Side-chain changes in a nanobody against a beta/gamma crystallin

The nanobody covered a patch of beta strands, with neighbouring loops and a short helical stretch, on the beta/gamma crystallin from Simplicispira metamorpha. The surface combined aliphatic and aromatic side chains with polar groups and exposed backbone. All structures and binding effects described here were predicted by computation, not measured.

Target sequence: MLGASAICLGFVSTISNAQTANPGTCEIYRDFDYKGASGNVVGNQQKGDAVIFTDQANAPADLVGFLSNKVGYRVFYDKSWNNSISSVKVAAGCTVELHGSLKMQQGSVMPFKSYTSDTPRFNAADNDKAQMVICRCK

Starting nanobody: QVQLVESGGGLVQPRGSLRLSCAASGFSISTYAMSWYRQAPGKEREMVSTISDDGGFTNYSDSVKGRFTISRDNAKNTVYLHMNSLKPEDTAVYYCNAKIEGEDPWGQGTQVTVSS

Predicted structure:
């Protein structure tokens, strides 16, 4: 069982969709059990990547400046993922942070949850709550 | 003039693979998110995959995740879609696109046909 873990890469016809995350990434999914549309966030470049779940015009400028200039994340935008994450796969050495607010507190941001391993089912308090995700890998 | 030209389609057997290319001209893709869409006969055009400007965030629809991989080569001004484990339901015309203010560039697309 087991699955041989098929690696989600553009290289090999591997077997199952139940594979681990690609190295250096955090994967987000719209439904439980890794179902629904997926998004891959790279975490092994610079300080990692942040995806704000609004369009760029609506992202708070102080948040964007903090993420990109003060911390050094690459910053991306995708309104379609707002309040939509139900499961994640997290590559070894990576952390995915889920943030429930785009407002900075005391000059920083605080996730409501961080995962370091595959999580097929968010609990009710965390499900469909993220408004931004950050992937960072060692 | 902004232009996107898709290529690499063809006829392939089930479980086969294809690599589509999207060559951009008239603008640099390096500052744009790029997308692949597909349209089967009688259906609406649907999103297949997207890739952010630096490649740090990629999306896949449920129907293609785990089988398709989007990538970009900004130096070649080109976006790719590597399609594996192809199924008859992947048969469609595939288009790439970029959201460019004031433009709505769609090329002619490239036909992918997976025999049944």
């Amino acid at each position: 069982m087991l699955g041989a873990s098929a690696i989600c890469l553009g290289f090999v016809s591997t077997i199952s969709n139940a594979q681990t995350a690609n190295p250096g990434t955090c994967e987000i999914y719209r439904d439980f059990d890794y179902k629904g549309a997926s998004g891959n966030v790279v975490g092994n470049q610079q300080k990692g990547d942040a995806v704000i779940f609004t369009d760029q015009a609506n992202a708070p400028a102080d948040l964007v400046g903090f993420l990109s200039n003060k911390v050094g994340y690459r910053v991306f935008y995708d309104k379609s993922w707002n309040n939509s994450i139900s499961s994640v796969k997290v590559a070894a050495g990576c952390t995915v942070e889920l943030h429930g607010s785009l407002k900075m507190q005391q000059g920083s941001v605080m996730p409501f949850k961080s995962y370091t391993s595959d999580t097929p089912r968010f609990n009710a308090a965390d499900n469909d709550k993220a408004q931004m995700v950050i992937c960072r890998c060692k | 003039q902004v232009q996107l030209v898709e290529s690499g389609g063809g006829l392939v057997q089930p479980r086969g693979s294809l690599r589509l290319s999207c060559a951009a001209s008239g603008f640099s893709i390096s500052t744009y998110a790029m997308s692949w869409y597909r349209q089967a006969p009688g259906k609406e055009r649907e999103m297949v995959s997207t890739i952010s400007d630096d490649g740090g965030f990629t999306n896949y629809s449920d129907s293609v995740k785990g089988r398709f991989t989007i990538s970009r080569d900004n130096a070649k001004n080109t976006v790719y879609l590597h399609m594996n484990s192809l199924k008859p339901e992947d048969t469609a015309v595939y288009y790439c696109n970029a959201k460019i203010e004031g433009e709505d560039p769609w090329g002619q697309g490239t036909q992918v046909t997976v025999s049944s």

Numbering is sequential along each chain, not by an antibody scheme. At the start, Phe57 in the binder's CDR2 lay against target Ile28, Gly39, Asn40, Val41, Val51, Phe76, Asp78 and Trp81. Binder Gly56, Thr58 and Tyr60 formed backbone hydrogen bonds with target Val42, Asn40 and Ser38, respectively. Each design was made from the running best and compared with it.

The first design changed Gly56 to Ser in CDR2 and Asp104 to Leu in CDR3, and was predicted to bind far more weakly. Gly56 had bonded to the backbone of target Val42, while Asp104 had no stable contact. The variant could not be placed reliably, and the effects of the two changes could not be separated.

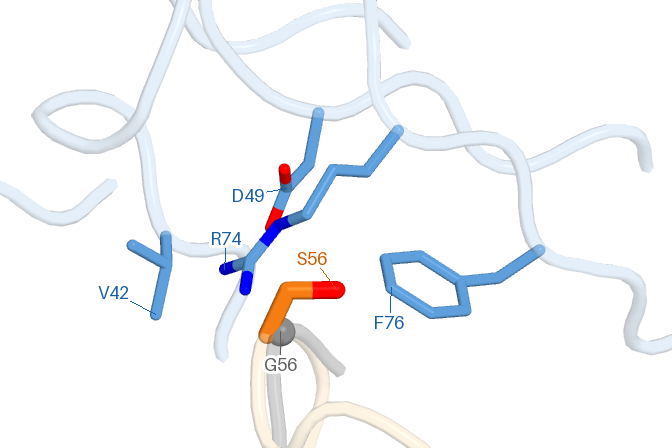
Gly56 to Ser, overlaid on the earlier pose, with the old residue gray, the new one orange and target Val42, Asp49, Arg74 and Phe76 blue. Only one of the repeated predictions is pictured each time, with dashes for its possible hydrogen bonds; the discussion ignores those that don't recur across predictions.

Changing Gly56 to Ile and Phe57 to Gln gave a large predicted loss, with no dependable binding position. A branched side chain may have crowded the backbone pairing with target Val42, and a polar amide probably suited target Ile28, Val41 and Val51 less than the ring had.

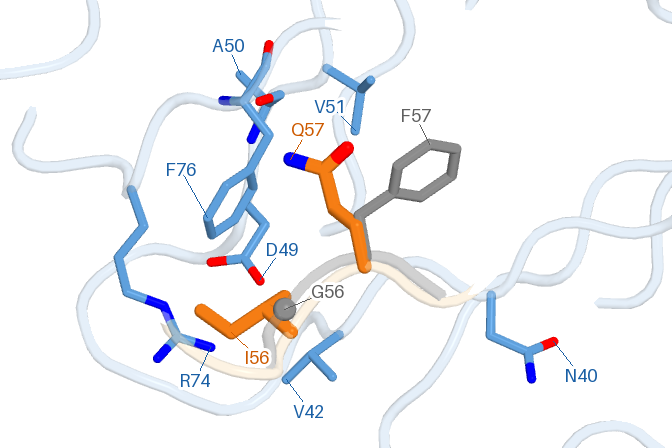
Phe57 to Gln and Gly56 to Ile, overlaid on the earlier pose near target Asn40, Val42, Val51 and Phe76.

With Asn59 to Met in CDR2, the nanobody was predicted to bind much more weakly. Asparagine had hydrogen bonded to target Asp78 and Trp81, whereas methionine only rested against Trp81. Packing of binder Asp54 on target Arg74 and binder Lys65 on target Gly36 also disappeared. Hydrophobic contact apparently could not replace the polar bonds.

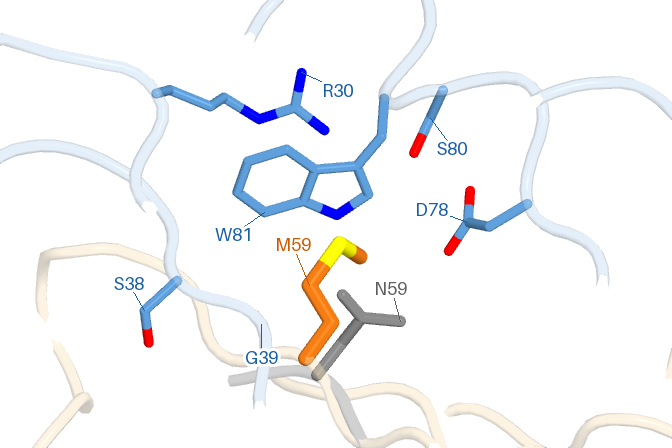
Asn59 to Met beside target Ser38, Gly39, Asp78 and Trp81.

Phe57 to Asp brought a large predicted loss, and no reliable complex emerged. The likely reason was that it removed the ring from a largely hydrophobic patch and put a negative charge near target Asp78.

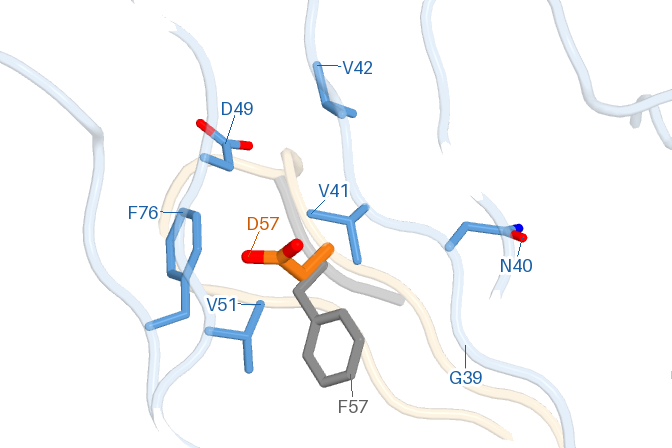
Phe57 to Asp, overlaid on the earlier pose near target Gly39, Val41, Val51 and Phe76.

The next design combined Asp53 to Gly with Phe57 to Leu, both in CDR2, and was predicted to bind far more weakly. Asp53 had only grazed target Phe76, and the variant's placement was uncertain. Leucine may have filled the ring's space poorly, or glycine may have loosened the loop.

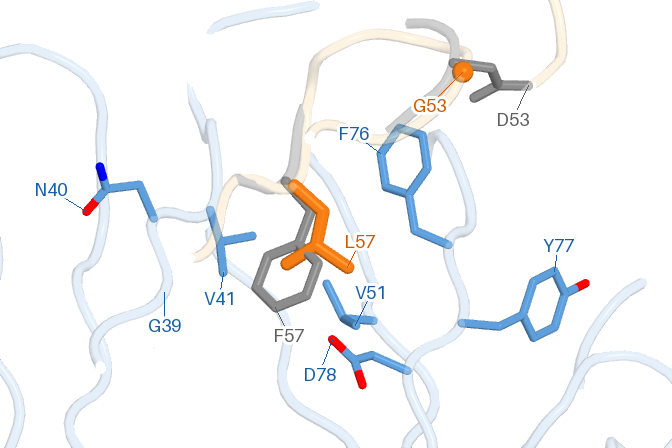
Phe57 to Leu and Asp53 to Gly, overlaid on the earlier pose near target Val41, Val51, Phe76 and Asp78.

Gly56 to Ser alone produced a large predicted loss, again without a trustworthy pose, so serine was enough to account for the first design's result. Glycine fits tight spaces and adopts backbone angles that other residues resist, and either property may have supported the bond to target Val42.

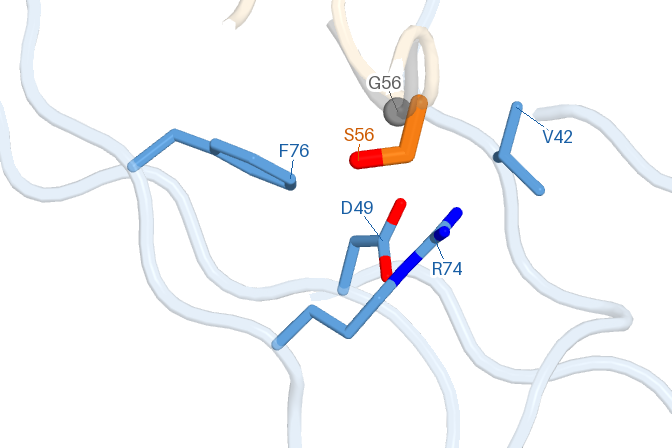
Gly56 to Ser, overlaid on the earlier pose near target Val42, Asp49, Arg74 and Phe76.

Asp53 to Thr gave a predicted gain and became the running best. Both residues only brushed target Phe76, so the contacts did not explain the improvement. Removing a charge near target Asp78 or steadying the loop with a beta-branched residue may have helped.

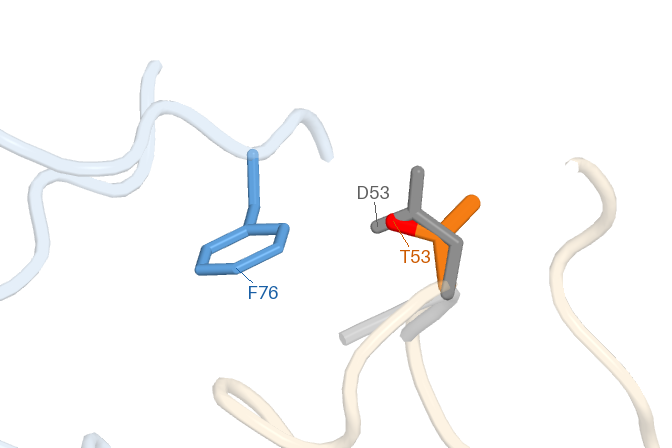
Asp53 to Thr beside target Phe76.

On that background, Lys99 to Leu in CDR3 was predicted to bind much more weakly. Neither residue held a consistent contact with the target, leaving the result unexplained, and the change was dropped.

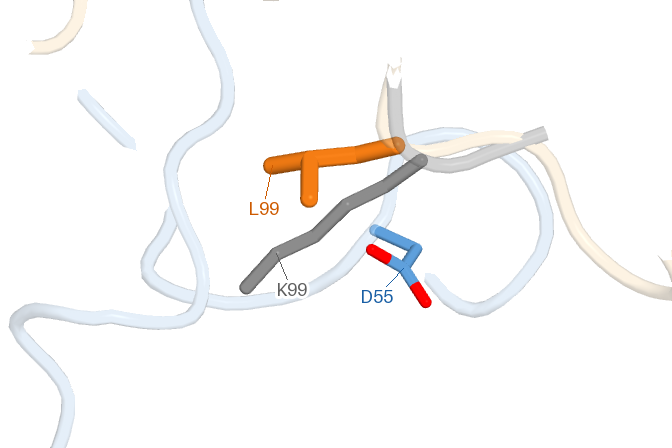
Lys99 to Leu near target Asp55, with the old binder overlaid on the new pose.

A design carrying Asp54 to Pro and Asn59 to Thr in CDR2 was predicted to bind more tightly, and both changes were carried forward. Proline kept the contact with target Phe76, now offering it an uncharged ring. Threonine gave up the hydrogen bond to target Asp78, kept one to Trp81, and packed against Ser38, Gly39 and Trp81.

The binder also shifted. Its Thr50 now hydrogen bonded to target Asp78, its Ala33 touched the same residue, and its Met47 reached target Arg30. In exchange, binder Ser52 left target Phe76, Gly56 lost its bond to target Val42, and Phe57 left target Asp78. The gain could not be assigned to either change alone.

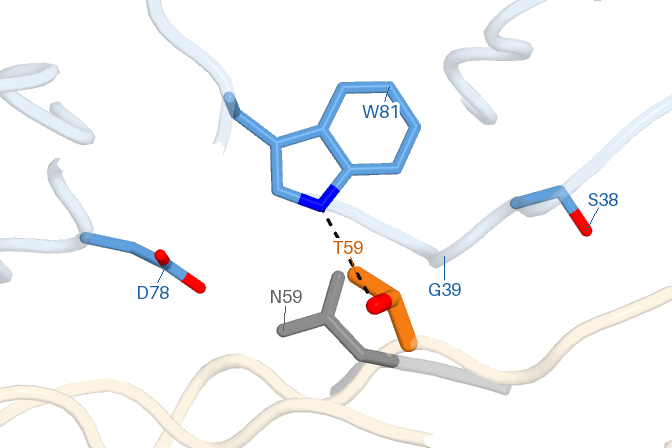
Asn59 to Thr beside target Ser38, Gly39, Asp78 and Trp81.

Phe57 to Ile caused a large predicted loss. In the shifted pose the ring had still sat among target Ile28, Val41, Val51 and Trp81, and with isoleucine no convincing pose remained. Hydrophobicity alone seemed insufficient without the ring's size and flat shape.

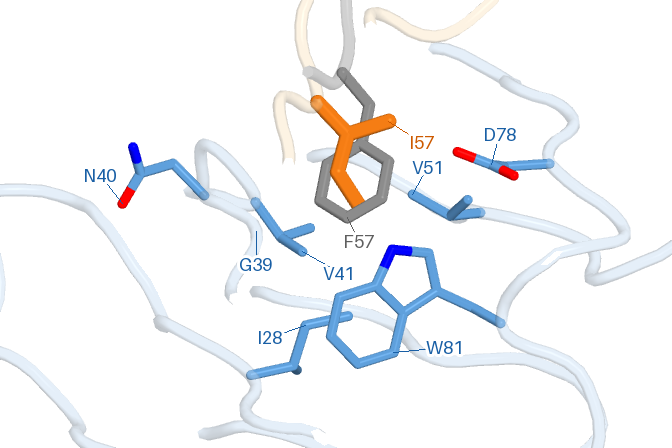
Phe57 to Ile among target Ile28, Val41, Val51 and Trp81.

Ala33 to Asn in CDR1, together with Phe57 to Met, was predicted to bind far more weakly, with no reliable placement. Asparagine may have crowded target Asp78 where alanine had fitted, and flexible methionine may have been a poor substitute for a rigid ring.

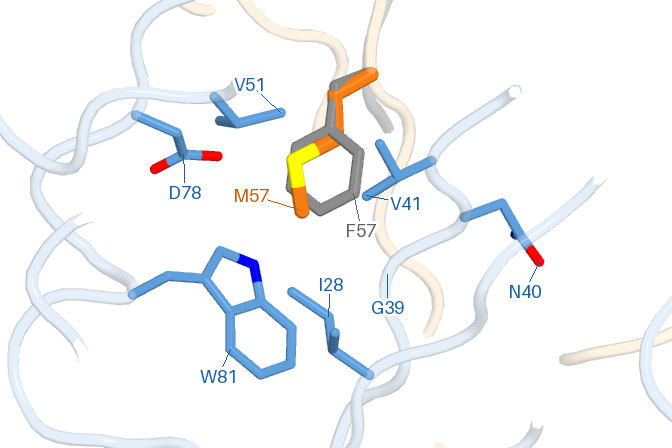
Phe57 to Met among target Ile28, Val41, Val51 and Trp81.

Thr31 to Ser in CDR1 with Pro54 to Ala left predicted binding about the same, and the running best stayed. Serine lost a faint contact with target Gln56, while alanine still lay against target Phe76. The pose moved, restoring the earlier contacts of binder Ser52, Gly56 and Phe57 and losing those of Ala33, Met47 and Thr50. This suggested that the two arrangements were comparable and that proline was not essential.

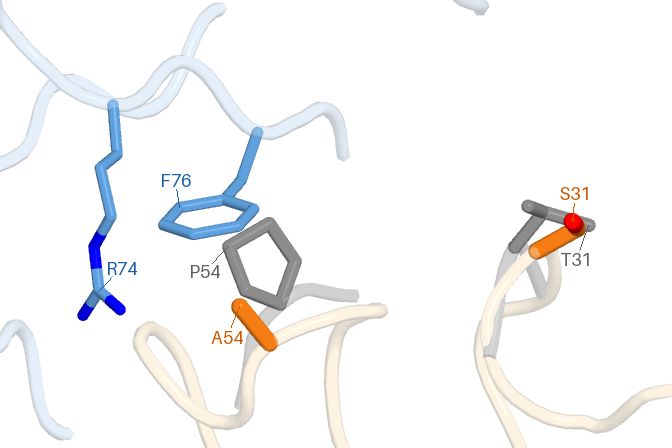
Pro54 to Ala and Thr31 to Ser, with target Arg74 and Phe76 and the old binder overlaid on the new pose.

A large predicted loss followed Thr31 to Asn with Thr59 to Ser. Asparagine lost the light touch on target Gln56. Serine still met target Trp81 but lost the hydrogen bond to it and the packing on Ser38 and Gly39, while binder Met47 left target Arg30. Threonine's methyl group may have both filled space and oriented its hydroxyl, although that change was not isolated.

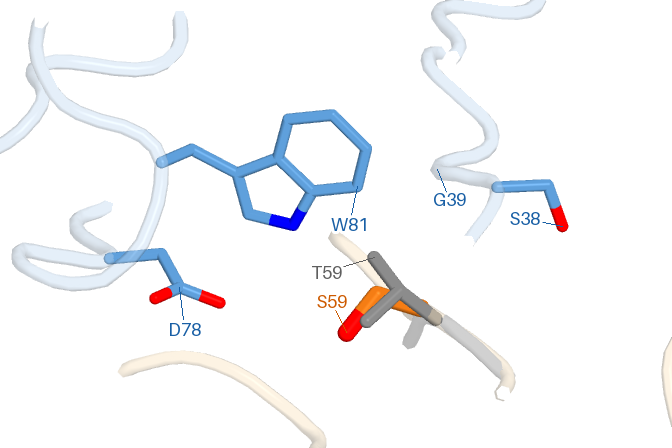
Thr59 to Ser beside target Ser38, Gly39, Asp78 and Trp81.

With Phe57 to Asn, the design was predicted to bind much more weakly and had no well-defined pose. A short polar amide presumably could not cover target Ile28, Val41, Val51 and Trp81 as the ring had.

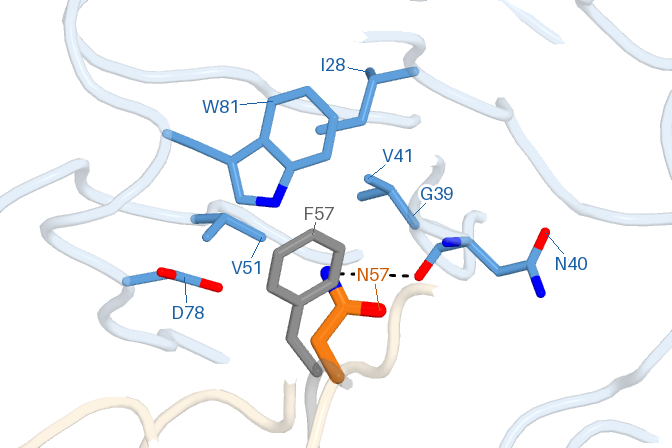
Phe57 to Asn among target Ile28, Val41, Val51 and Trp81.

Ala33 to Leu with Gly55 to Tyr in CDR2 gave a large predicted loss. Leucine still touched target Asp78, and tyrosine, like glycine, only skimmed target Phe76. Binder Thr53 traded packing on target Tyr77 for a hydrogen bond to Gln56, and binder Phe57 gained contact with target Phe76 and Asp78. However, binder Thr50 lost its bond to target Asp78, and Met47 left target Arg30. The added bulk may have disturbed the fit around Asp78.

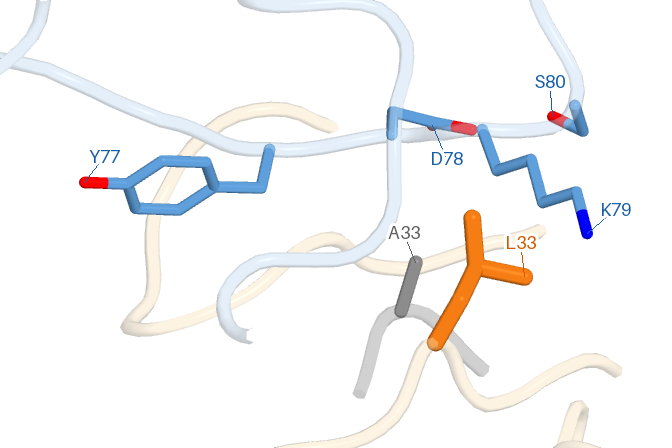
Ala33 to Leu beside target Tyr77, Asp78, Lys79 and Ser80.

Gly55 to Ser with Lys99 to Leu was predicted to bind more tightly and became the running best. Position 55 remained in marginal contact with target Phe76. Lys99 had by now come to lie against target Lys79, and Leu99 instead made a backbone hydrogen bond to it, while binder Met47 lost target Arg30. Removing a positive charge beside another may have helped. The same leucine had been a large predicted loss before that contact existed, so the difference could reflect the shifted pose, the accompanying serine or both.

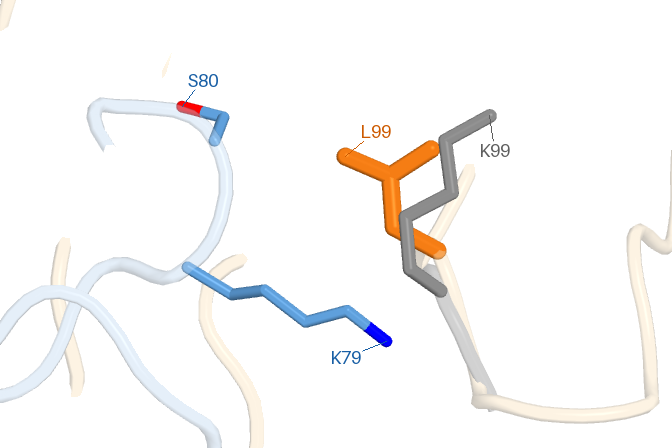
Lys99 to Leu beside target Lys79 and Ser80.

Thr58 to Ser in CDR2 left predicted binding essentially unchanged and was not kept. Both residues only brushed target Ser38, Gly39 and Asn40, suggesting that the methyl group contributed little. The bond from binder Leu99 to target Lys79 disappeared, so it was probably not decisive either.

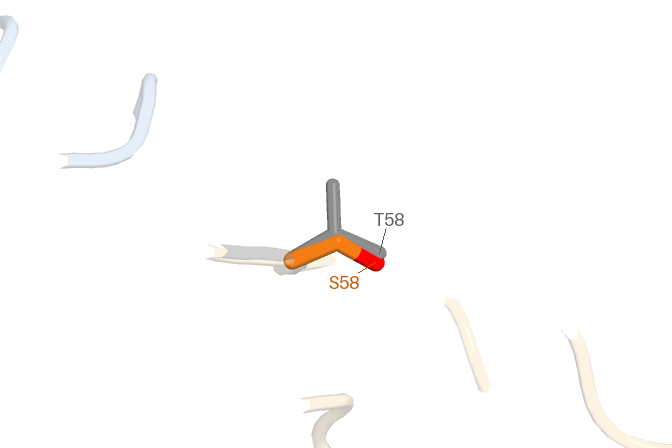
Thr58 to Ser, with no target residue close enough to be drawn.

The best design overall carried Asp53 to Thr, Asp54 to Pro, Gly55 to Ser, Asn59 to Thr and Lys99 to Leu. It was predicted to bind far more tightly than the start, with a confidently modelled interface.

Final sequence: QVQLVESGGGLVQPRGSLRLSCAASGFSISTYAMSWYRQAPGKEREMVSTISTPSGFTTYSDSVKGRFTISRDNAKNTVYLHMNSLKPEDTAVYYCNALIEGEDPWGQGTQVTVSS

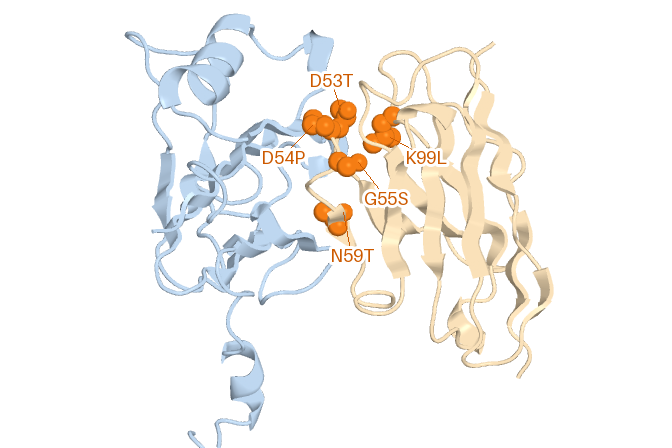
The final complex, with the target pale blue, the binder pale orange and side chains that differ from the start as orange spheres.

For this target, the predictions favored an interface built around CDR2, with Phe57 against target Ile28, Val41, Val51 and Trp81. They favored threonine at binder position 59 beside target Ser38 and Trp81, threonine over aspartate at 53, and a compact nonpolar residue, proline or alanine, at 54 against target Phe76. Backbone bonds from binder Thr53 to target Tyr77 and binder Tyr60 to target Ser38 flanked this core, while small Ala33 and the Thr50 hydroxyl met target Asp78. Leucine at 99 was favored only alongside Ser55 in the shifted pose.

The predictions argued against every design that replaced Phe57, even with another hydrophobic residue, and against replacing Gly56, at least in the starting pose. They also disfavored methionine at 59 and, on the weaker evidence of paired changes, serine at 59 and bulky side chains at 33 and 55.